# Nanobody substitutions at the interface with a bacterial acyl carrier protein

Target, bacterial acyl carrier protein: MQRNEIIDGVKQCLLECVRTEADKITLKSKIIDDLGADSLDLLDIIFTLERKFKIKIKQGEIIKMAQEGIPAEDFQQNDRLMPKGVERLKEVLSEVDVDEIKEGMSTAKIPYLFNVETFVKIVERNLAKKS

Starting nanobody (numbered sequentially along the chain): QVQLQESGGGLVQAGGSLRLSCAASAAIFRSYDTGWYRQAPGKERAAAAAANLSGNTVAADSVKGRFTISRDNAKNTVYLQMNSLKPEDTAVYYCAAGNIVLFAPSYWGQGTQVTVSS

Co-folded model of the target and the binder:
């Protein structure tokens, strides 16, 4: 499946799940702050992507990828990102500007980093696992 | 100290109903989104339903229309009303709080078994 087909499919899922307009949806658009999603719309988007693309998206995929190979306390302490957690999260969320991911940032704010490309990459990764 | 505690699980016949309760500490209940996850035998734990602090809810397609999550702010309690139960709903059900959307909540209950017989 071509990337532009995946982008179009993600855009359609966003229009189903979030009260937004098609012309506001770009790869850089923040799902929460730019498109007006709440924290649970992200979960609904995941469910809808699984149905649309016939994939299974692992629970905690982004966090599991960021924590792989390091102790949990090196990722976060008291719901705040530690320096190693910041480094790993920047690697996993390479579509997000590095200046947005900061030491001491609350893990509750991680969903606010997600943009449209974040979901395109999730679909791409999980489609690759099917083959 | 126990921060999330489930109750209400058990054995039920297909087509029946159960209501799960999750008692939460006041600090957790007022600070975090909450949800119900389930783990069927041989499968990964997966979100079934979640609610945010504003009262908005979401449910997985497999349970939409049958399961309803709700919050009781006076009792710091989250409920899962499960109707029209099917054998495939058999699982350990976990209450969870925190970053529900990341599928990695910070707080978990100990789990309650729900068994649906045919």
């Amino acid at each position: 499946m071509q990337r532009n087909e995946i982008i179009d499919g993600v855009k359609q899922c966003l229009l189903e799940c979030v009260r937004t307009e098609a012309d506001k949806i770009t790869l850089k658009s923040k799902i929460i702050d730019d498109l007006g999603a709440d924290s649970l719309d992200l979960l609904d988007i995941i469910f809808t992507l699984e149905r649309k693309f016939k994939i299974k998206i692992k629970q905690g995929e982004i966090i599991k990828m960021a924590q792989e190979g390091i102790p949990a306390e090196d990722f976060q302490q008291n719901d705040r990102l530690m320096p190693k957690g910041v480094e790993r999260l920047k690697e996993v969320l390479s579509e997000v500007d590095v200046d947005e991911i900061k030491e001491g940032m609350s893990t509750a704010k991680i969903p606010y980093l997600f943009n449209v490309e974040t979901f395109v990459k999730i679909v791409e990764r999980n489609l690759a696992k099917k083959s | 100290q126990v921060q999330l505690q489930e109750s209400g699980g058990g054995l039920v016949q297909a087509g029946g109903s159960l209501r799960l309760s999750c008692a939460a500490s006041a600090a957790i209940f007022r600070s975090y989104d909450t949800g119900w996850y389930r783990q069927a035998p041989g499968k990964e734990r997966a979100a079934a339903a979640a609610a945010n602090l504003s009262g908005n809810t979401v449910a997985a397609d497999s349970v939409k229309g049958r399961f309803t999550i709700s919050r009781d702010n006076a009792k710091n309690t989250v409920y899962l009303q499960m109707n029209s139960l099917k054998p495939e709903d058999t699982a350990v059900y976990y209450c969870a709080a925190g970053n529900i959307v990341l599928f990695a909540p910070s707080y978990w209950g100990q789990g309650t078994q729900v068994t649906v017989s045919s």

All structures and effects were computed rather than measured, each effect by comparing predicted interfaces.

## CDR2 position 52 and the surrounding loops

The substitution p.Asn52Phe was predicted to be unfavorable for binding. In the starting design, Asn52 of CDR2 lay against Leu40 in a target helix. An aromatic ring might seem a good partner for leucine, but the variant could not be placed reliably on the target, perhaps because the site lacked room. The starting design remained the running best.

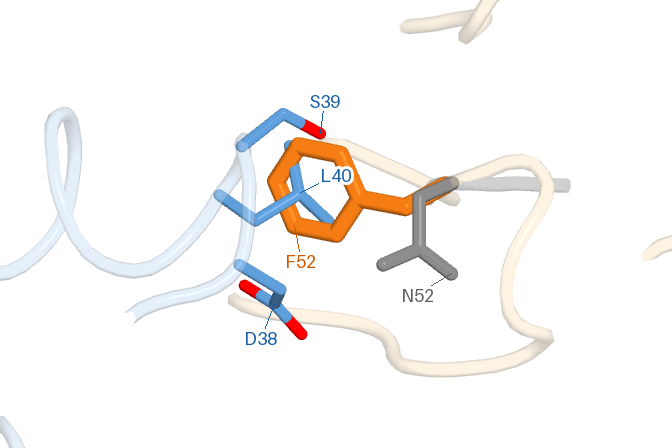
The p.Asn52Phe variant laid onto the earlier pose near target Asp38, Ser39 and Leu40, with the old side chain gray, the new one orange and target residues blue. The close-ups each come from a single predicted structure, whose polar contacts are dashed; only those that persist from model to model count as bonds in the text.

The predicted effect of p.Tyr32Phe/p.Ala51Pro/p.Ser106Asn on binding was detrimental. Tyr32 in CDR1 had formed a hydrogen bond with target Asp79, while Ala51 in CDR2 and Ser106 in CDR3 had only grazed target Leu40 and Asp79, respectively. Phenylalanine lacks the tyrosine hydroxyl, and proline restricts the backbone, so either could have mattered. With no dependable pose and the substitutions made together, the cause remained open.

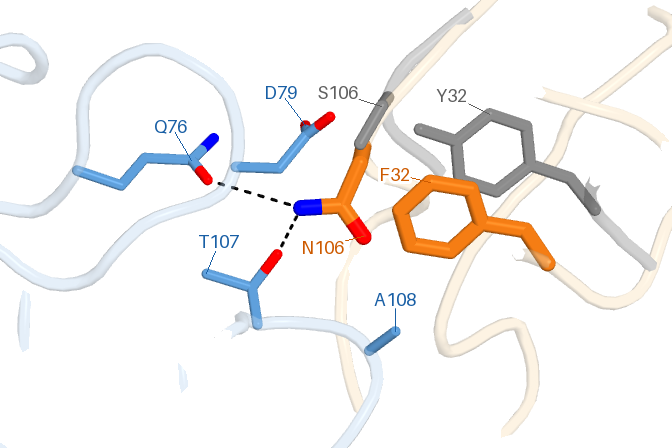
The p.Tyr32Phe and p.Ser106Asn substitutions, with target Gln76, Asp79, Thr107 and Ala108.

The modelled interface after p.Asn52Tyr was plausibly less stable. As with phenylalanine, the contact between Asn52 and target Leu40 gave way to an uncertain binding arrangement. Adding a hydroxyl did not rescue the ring, which suggested that bulk was the difficulty at this position.

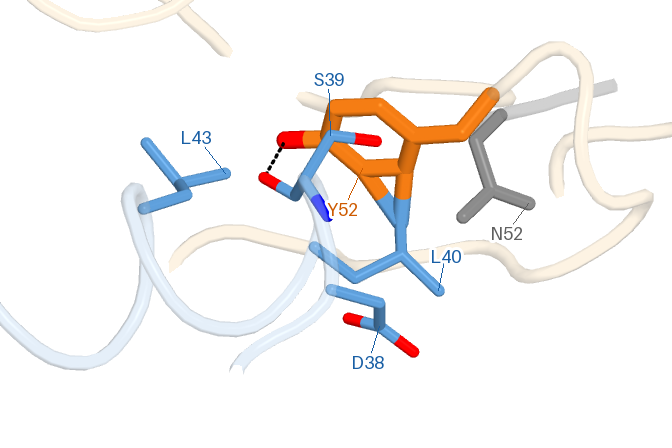
The p.Asn52Tyr substitution beside target Asp38, Ser39, Leu40 and Leu43.

## CDR3 and CDR2 position 56

With p.Phe103Arg in place, binding was predicted to be weaker than for the running best, still the starting design. Phe103 in CDR3 had only brushed the target loop at Gln59 and Gly60, and the arginine variant yielded no trustworthy pose. A long, charged side chain may have been costly to accommodate, although no contacts were available to confirm this.

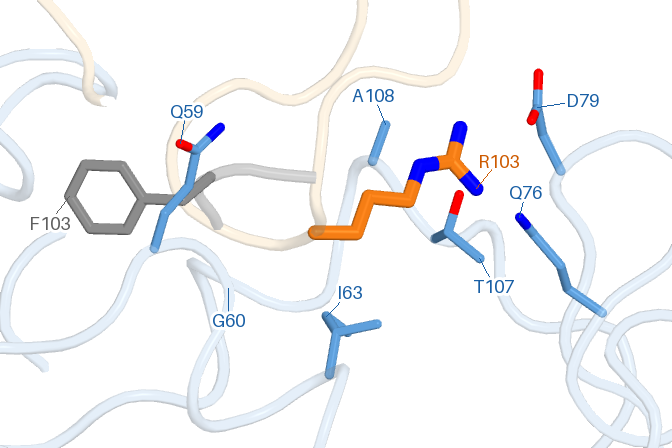
The p.Phe103Arg variant laid onto the earlier pose, with target residues including Gln59, Gly60 and Ile63.

The CDR3 pair p.Val101Asn/p.Phe103Leu was computed to be favorable for binding. Val101 had rested on target Leu42 and Leu43, whereas Asn101 lay against target Ser39 and Leu42. Unlike the loosely engaged phenylalanine, Leu103 packed against target Leu42 and Phe114 and formed a backbone hydrogen bond with the backbone of target Gly60. A smaller, flexible hydrophobic side chain may have let the loop settle closer, but neither substitution was tested alone. This variant became the running best.

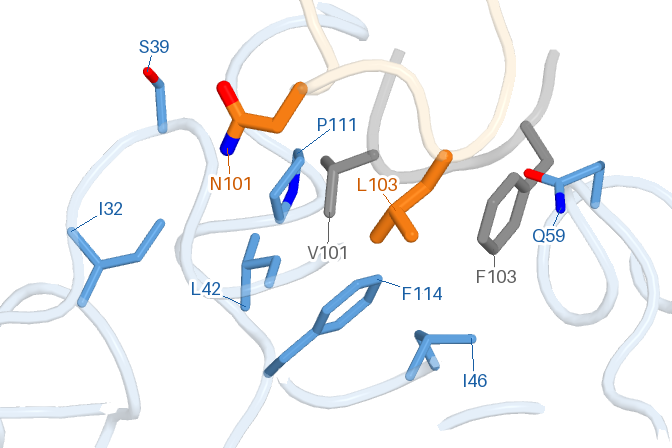
The p.Val101Asn/p.Phe103Leu pair, with target residues including Ser39, Leu42, Gln59 and Phe114.

The modelled effect of p.Asn56Arg on binding was favorable. Asn56 in CDR2 had made only glancing contact with target Asp38 and Leu40. Arg56 formed salt bridges with target Asp38 and Asp41 and also packed against Leu40. Arginine pairs a long, partly nonpolar stem with a positive tip, which probably suited this mix of leucine and carboxylates. Although binder Val58 lost its contact with target Leu43 in this model, the substitution was carried forward.

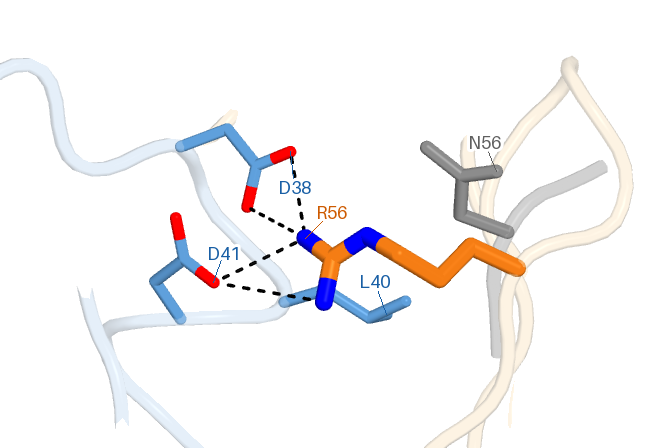
The p.Asn56Arg substitution beside target Asp38, Leu40 and Asp41.

After p.Ala104Asp, the predicted interface was plausibly more stable. Ala104 in CDR3 had no consistent contact with the target, and Asp104 only skimmed target Ile63. So slight a contact between a charged and a nonpolar side chain did not explain the gain. Asp104 was retained in the running best.

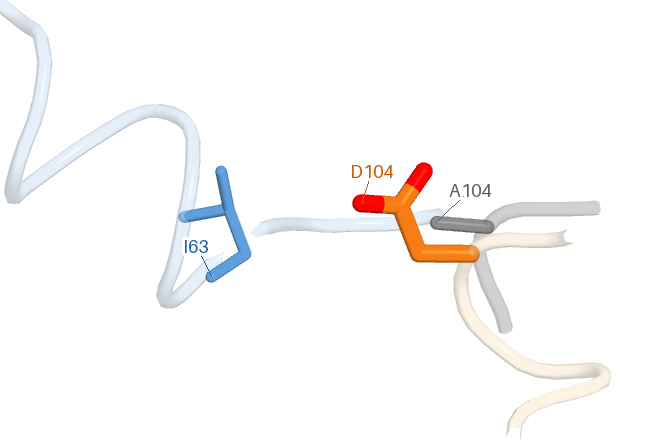
The p.Ala104Asp substitution near target Ile63.

With p.Leu103Val in place, binding was expected to be weaker than for the running best. In that design, Leu103 now sat against target Leu42 and Leu43 and made a backbone hydrogen bond to target Gln59. Val103 kept the hydrogen bond but contacted target Ile63 and Pro111 instead, and binder Leu102 lost its contact with target Ser39. The shorter valine probably could not reach the leucine pair, so Leu103 was kept.

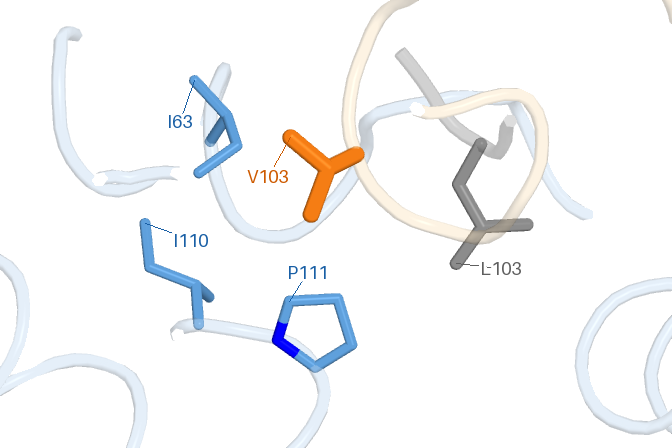
The p.Leu103Val substitution, with the old binder laid onto the new pose near target Ile63, Ile110 and Pro111.

The combination p.Ala59Ser/p.Leu103Tyr was predicted to be unfavorable for binding. Position 59 in CDR2 remained at the fringe of target Phe47. Tyr103 lay against target Gln59 and Gly60, giving up the packing on target Leu42 and Leu43 and the backbone hydrogen bond. The pose shifted: binder Asn101 gained contact with target Leu42, while binder Leu102 left target Ser39 and Leu43. The ring may have fitted poorly where leucine had sat, though a contribution from Ser59 could not be excluded. Neither substitution was kept.

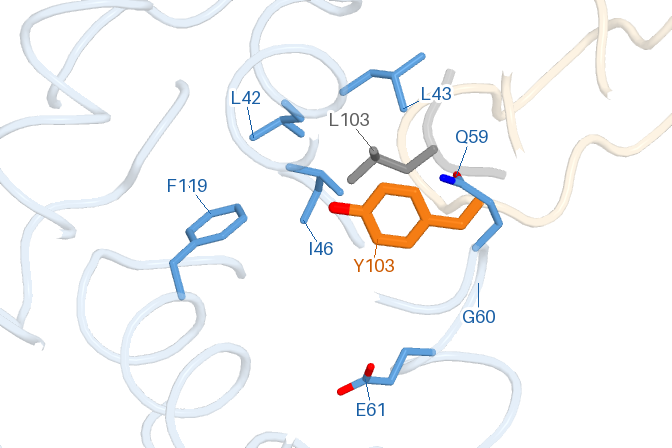
The p.Leu103Tyr substitution, with target residues including Leu42, Leu43, Gln59 and Gly60.

## CDR1 and the CDR2 face

The computed effect of p.Thr34Met on binding was neutral. Neither threonine nor methionine at this CDR1 position made a persistent contact with the target, so the longer side chain apparently added nothing to the interface. The running best kept Thr34.

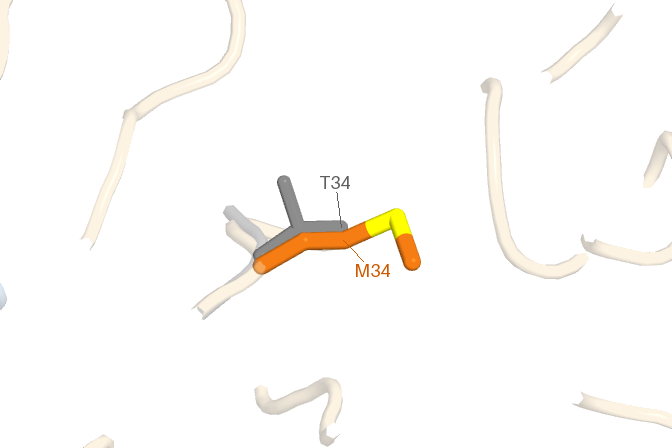
The p.Thr34Met substitution, with no target residue close enough to be drawn.

The modelled interface after p.Asn52Ser/p.Arg56His/p.Asn101Lys was plausibly much less stable. Ser52 preserved the contact with target Leu40, and Lys101 lay against target Pro111, as Asn101 did in the running best. His56, however, lost the salt bridges to target Asp38 and Asp41 and scarcely reached Leu40. Binder Leu102 also lost target Ser39 and Leu43, and binder Leu103 lost target Leu43. Histidine is shorter than arginine and mostly uncharged at neutral pH, making position 56 a likely contributor, but the substitutions were not separated. None was carried forward.

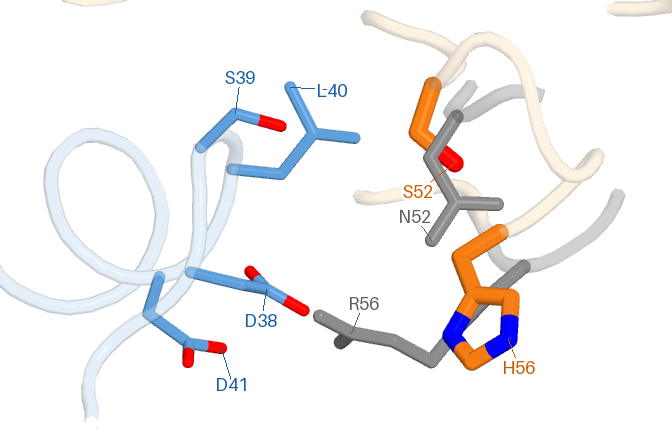
The p.Asn52Ser and p.Arg56His substitutions beside target Asp38, Ser39, Leu40 and Asp41.

With p.Val58Ile/p.Leu102Ser in place, predicted binding was far weaker than for the running best. Ile58 in CDR2 met the same target residues that Val58 did in that design: Leu40, Leu43, Asp44 and Phe47. Ser102 in CDR3 retained target Leu43 but lost Ser39, and binder Leu103 exchanged target Leu42 for Ile46. Loss of hydrophobic bulk at position 102 or crowding at position 58 could each have disturbed the fit. The running best was unchanged.

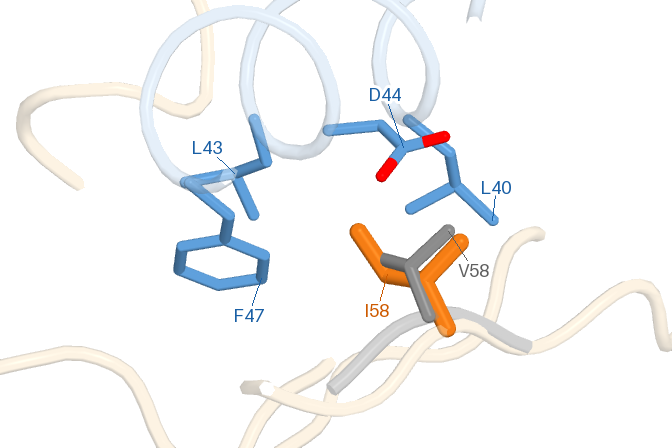
The p.Val58Ile substitution against target Leu40, Leu43, Asp44 and Phe47.

The pair p.Val58Ala/p.Ala59Ser was computed to be strongly unfavorable for binding. Ala58 still met target Leu40 and Phe47 but no longer reached Leu43 or Asp44, while Ser59, like alanine, only grazed target Phe47. In CDR3, Leu102 lost target Ser39, and Leu103 lost target Leu42 and Leu43. Trimming the valine may have left a gap over the helix and loosened the wider interface. However, Ser59 had also appeared in an earlier unfavorable variant and could have shared responsibility. Both substitutions were discarded.

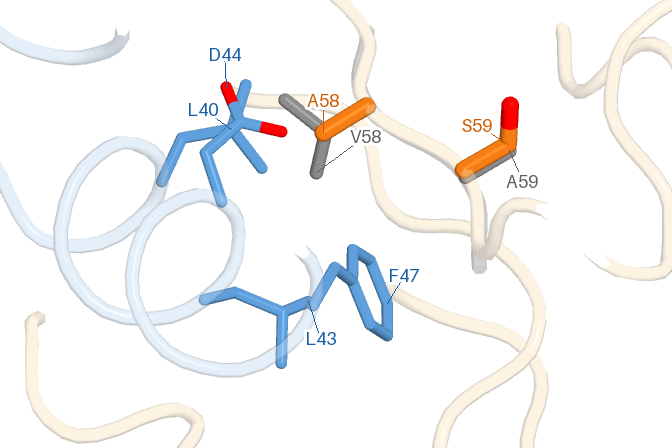
The p.Val58Ala/p.Ala59Ser pair beside target Leu40, Leu43, Asp44 and Phe47.

## CDR3 and CDR1 position 33

The predicted effect of p.Asp33Asn/p.Leu102Met/p.Asp104Tyr on binding was favorable. Asn33 in CDR1 kept the hydrogen bond to target Ser39 while removing a negative charge. Met102 stayed on target Leu43, without the Ser39 contact that leucine had made. Tyr104 packed against target Ile63, which aspartate had only skimmed. In addition, binder Leu103 gained packing on target Gln59, and framework Ala47 gained a backbone hydrogen bond to that residue. A ring against isoleucine and less negative charge near an acidic target surface were both plausible benefits, but neither was isolated. The variant became the running best.

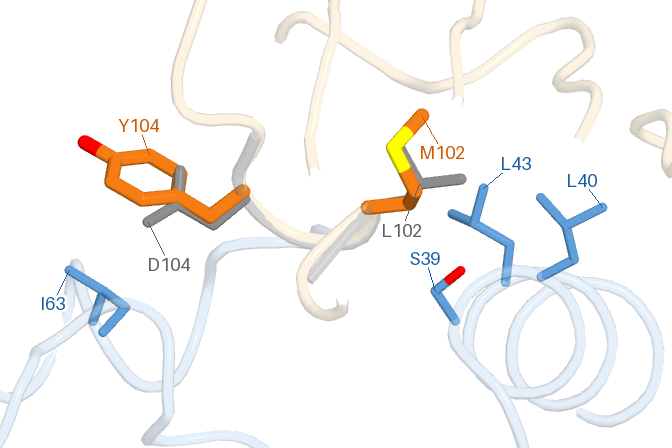
The p.Leu102Met and p.Asp104Tyr substitutions, with target Ser39, Leu40, Leu43 and Ile63.

After p.Asn99Asp/p.Leu103Met, the modelled interface was plausibly less stable. Asp99 in CDR3 retained the backbone hydrogen bond that Asn99 made to target Ser39. Met103 kept target Leu42 and Gln59 but contacted Ile46 in place of Leu43. The altered packing, or a new negative charge near target Asp38 and Asp41, might have accounted for the decline. The pair was not adopted.

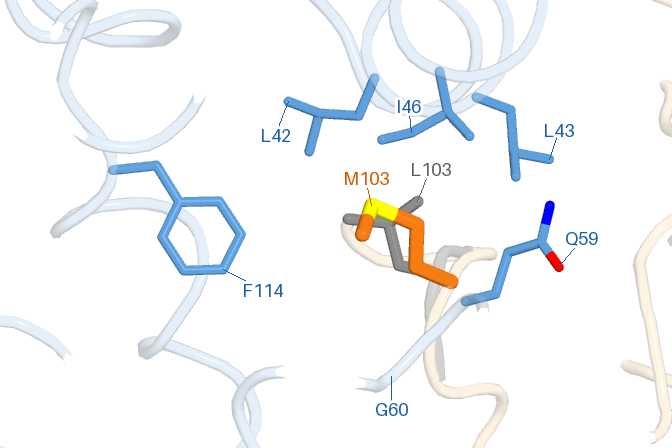
The p.Leu103Met substitution, with target residues including Leu42, Leu43, Ile46 and Gln59.

With p.Asn99Gly in place, binding was predicted to be stronger than for the running best. Gly99 lost the backbone hydrogen bond to target Ser39 and made only marginal contact with it, so the contacts did not account for the gain. Glycine permits backbone angles that asparagine and aspartate adopt less easily, and it may have let CDR3 sit more comfortably. The substitution was retained.

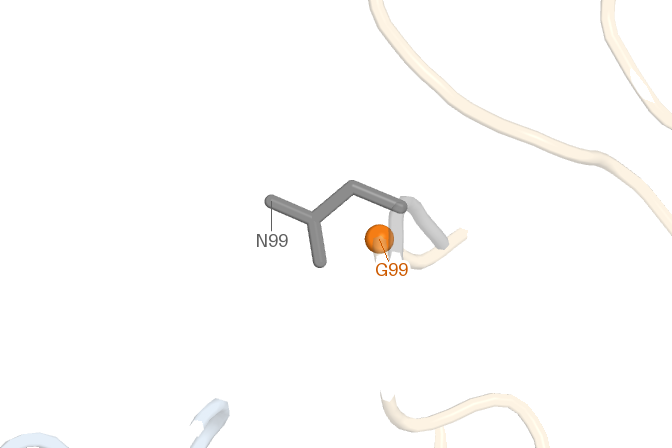
The p.Asn99Gly substitution, with no target residue close enough to be drawn.

## The interface as a whole

The best design overall carried p.Asp33Asn/p.Asn56Arg/p.Asn99Gly/p.Val101Asn/p.Leu102Met/p.Phe103Leu/p.Ala104Tyr. Its interface was modelled with confidence, and its predicted binding was far better than that of the starting nanobody.

Final sequence: QVQLQESGGGLVQAGGSLRLSCAASAAIFRSYNTGWYRQAPGKERAAAAAANLSGRTVAADSVKGRFTISRDNAKNTVYLQMNSLKPEDTAVYYCAAGGINMLYPSYWGQGTQVTVSS

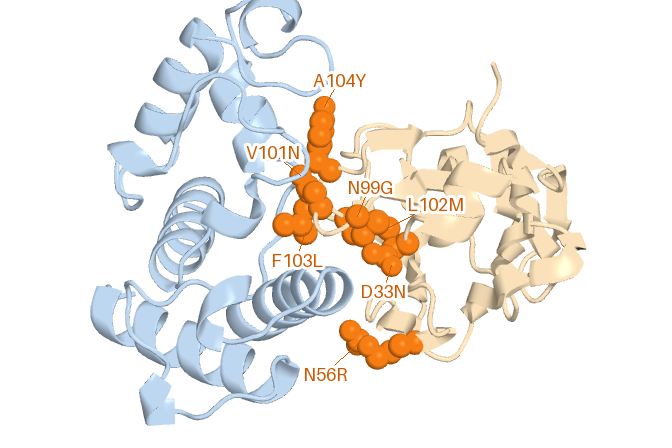
The whole final complex, with the target pale blue, the binder pale orange and side chains that differ from the start shown as orange spheres.

The predictions favored close-fitting nonpolar side chains over the target's helical patch of Leu40, Leu42, Leu43 and Phe47. Binder Val58, Met102 and Leu103 supplied this cover, supported by framework Ala47 and Ala60. Leucine was preferred at position 103, where it reached both target Leu42 and Leu43. Elsewhere in CDR3, Tyr104 covered target Ile63, Ile100 packed against target Ile32, Asp38, Ser39 and Tyr112, and Asn101 met target Ala108 and Pro111. Glycine was preferred at position 99.

Around this core, the predictions favored complementary polar groups, most clearly a long cationic side chain at binder position 56 for target Asp38 and Asp41. Binder Asn33 hydrogen-bonded to target Ser39, and the compact binder Asn52 lay against target Leu40. Framework Glu44 formed salt bridges with target Lys58 and Lys64, and framework Asp61 with target Arg51, although neither position was varied.

The predictions disfavored aromatic rings at binder position 52 and arginine or valine at 103. With less certainty, because these were tested only in combination, they also argued against tyrosine or methionine at 103, histidine at 56, serine at 59 or 102, aspartate at 99, and either enlarging or trimming Val58.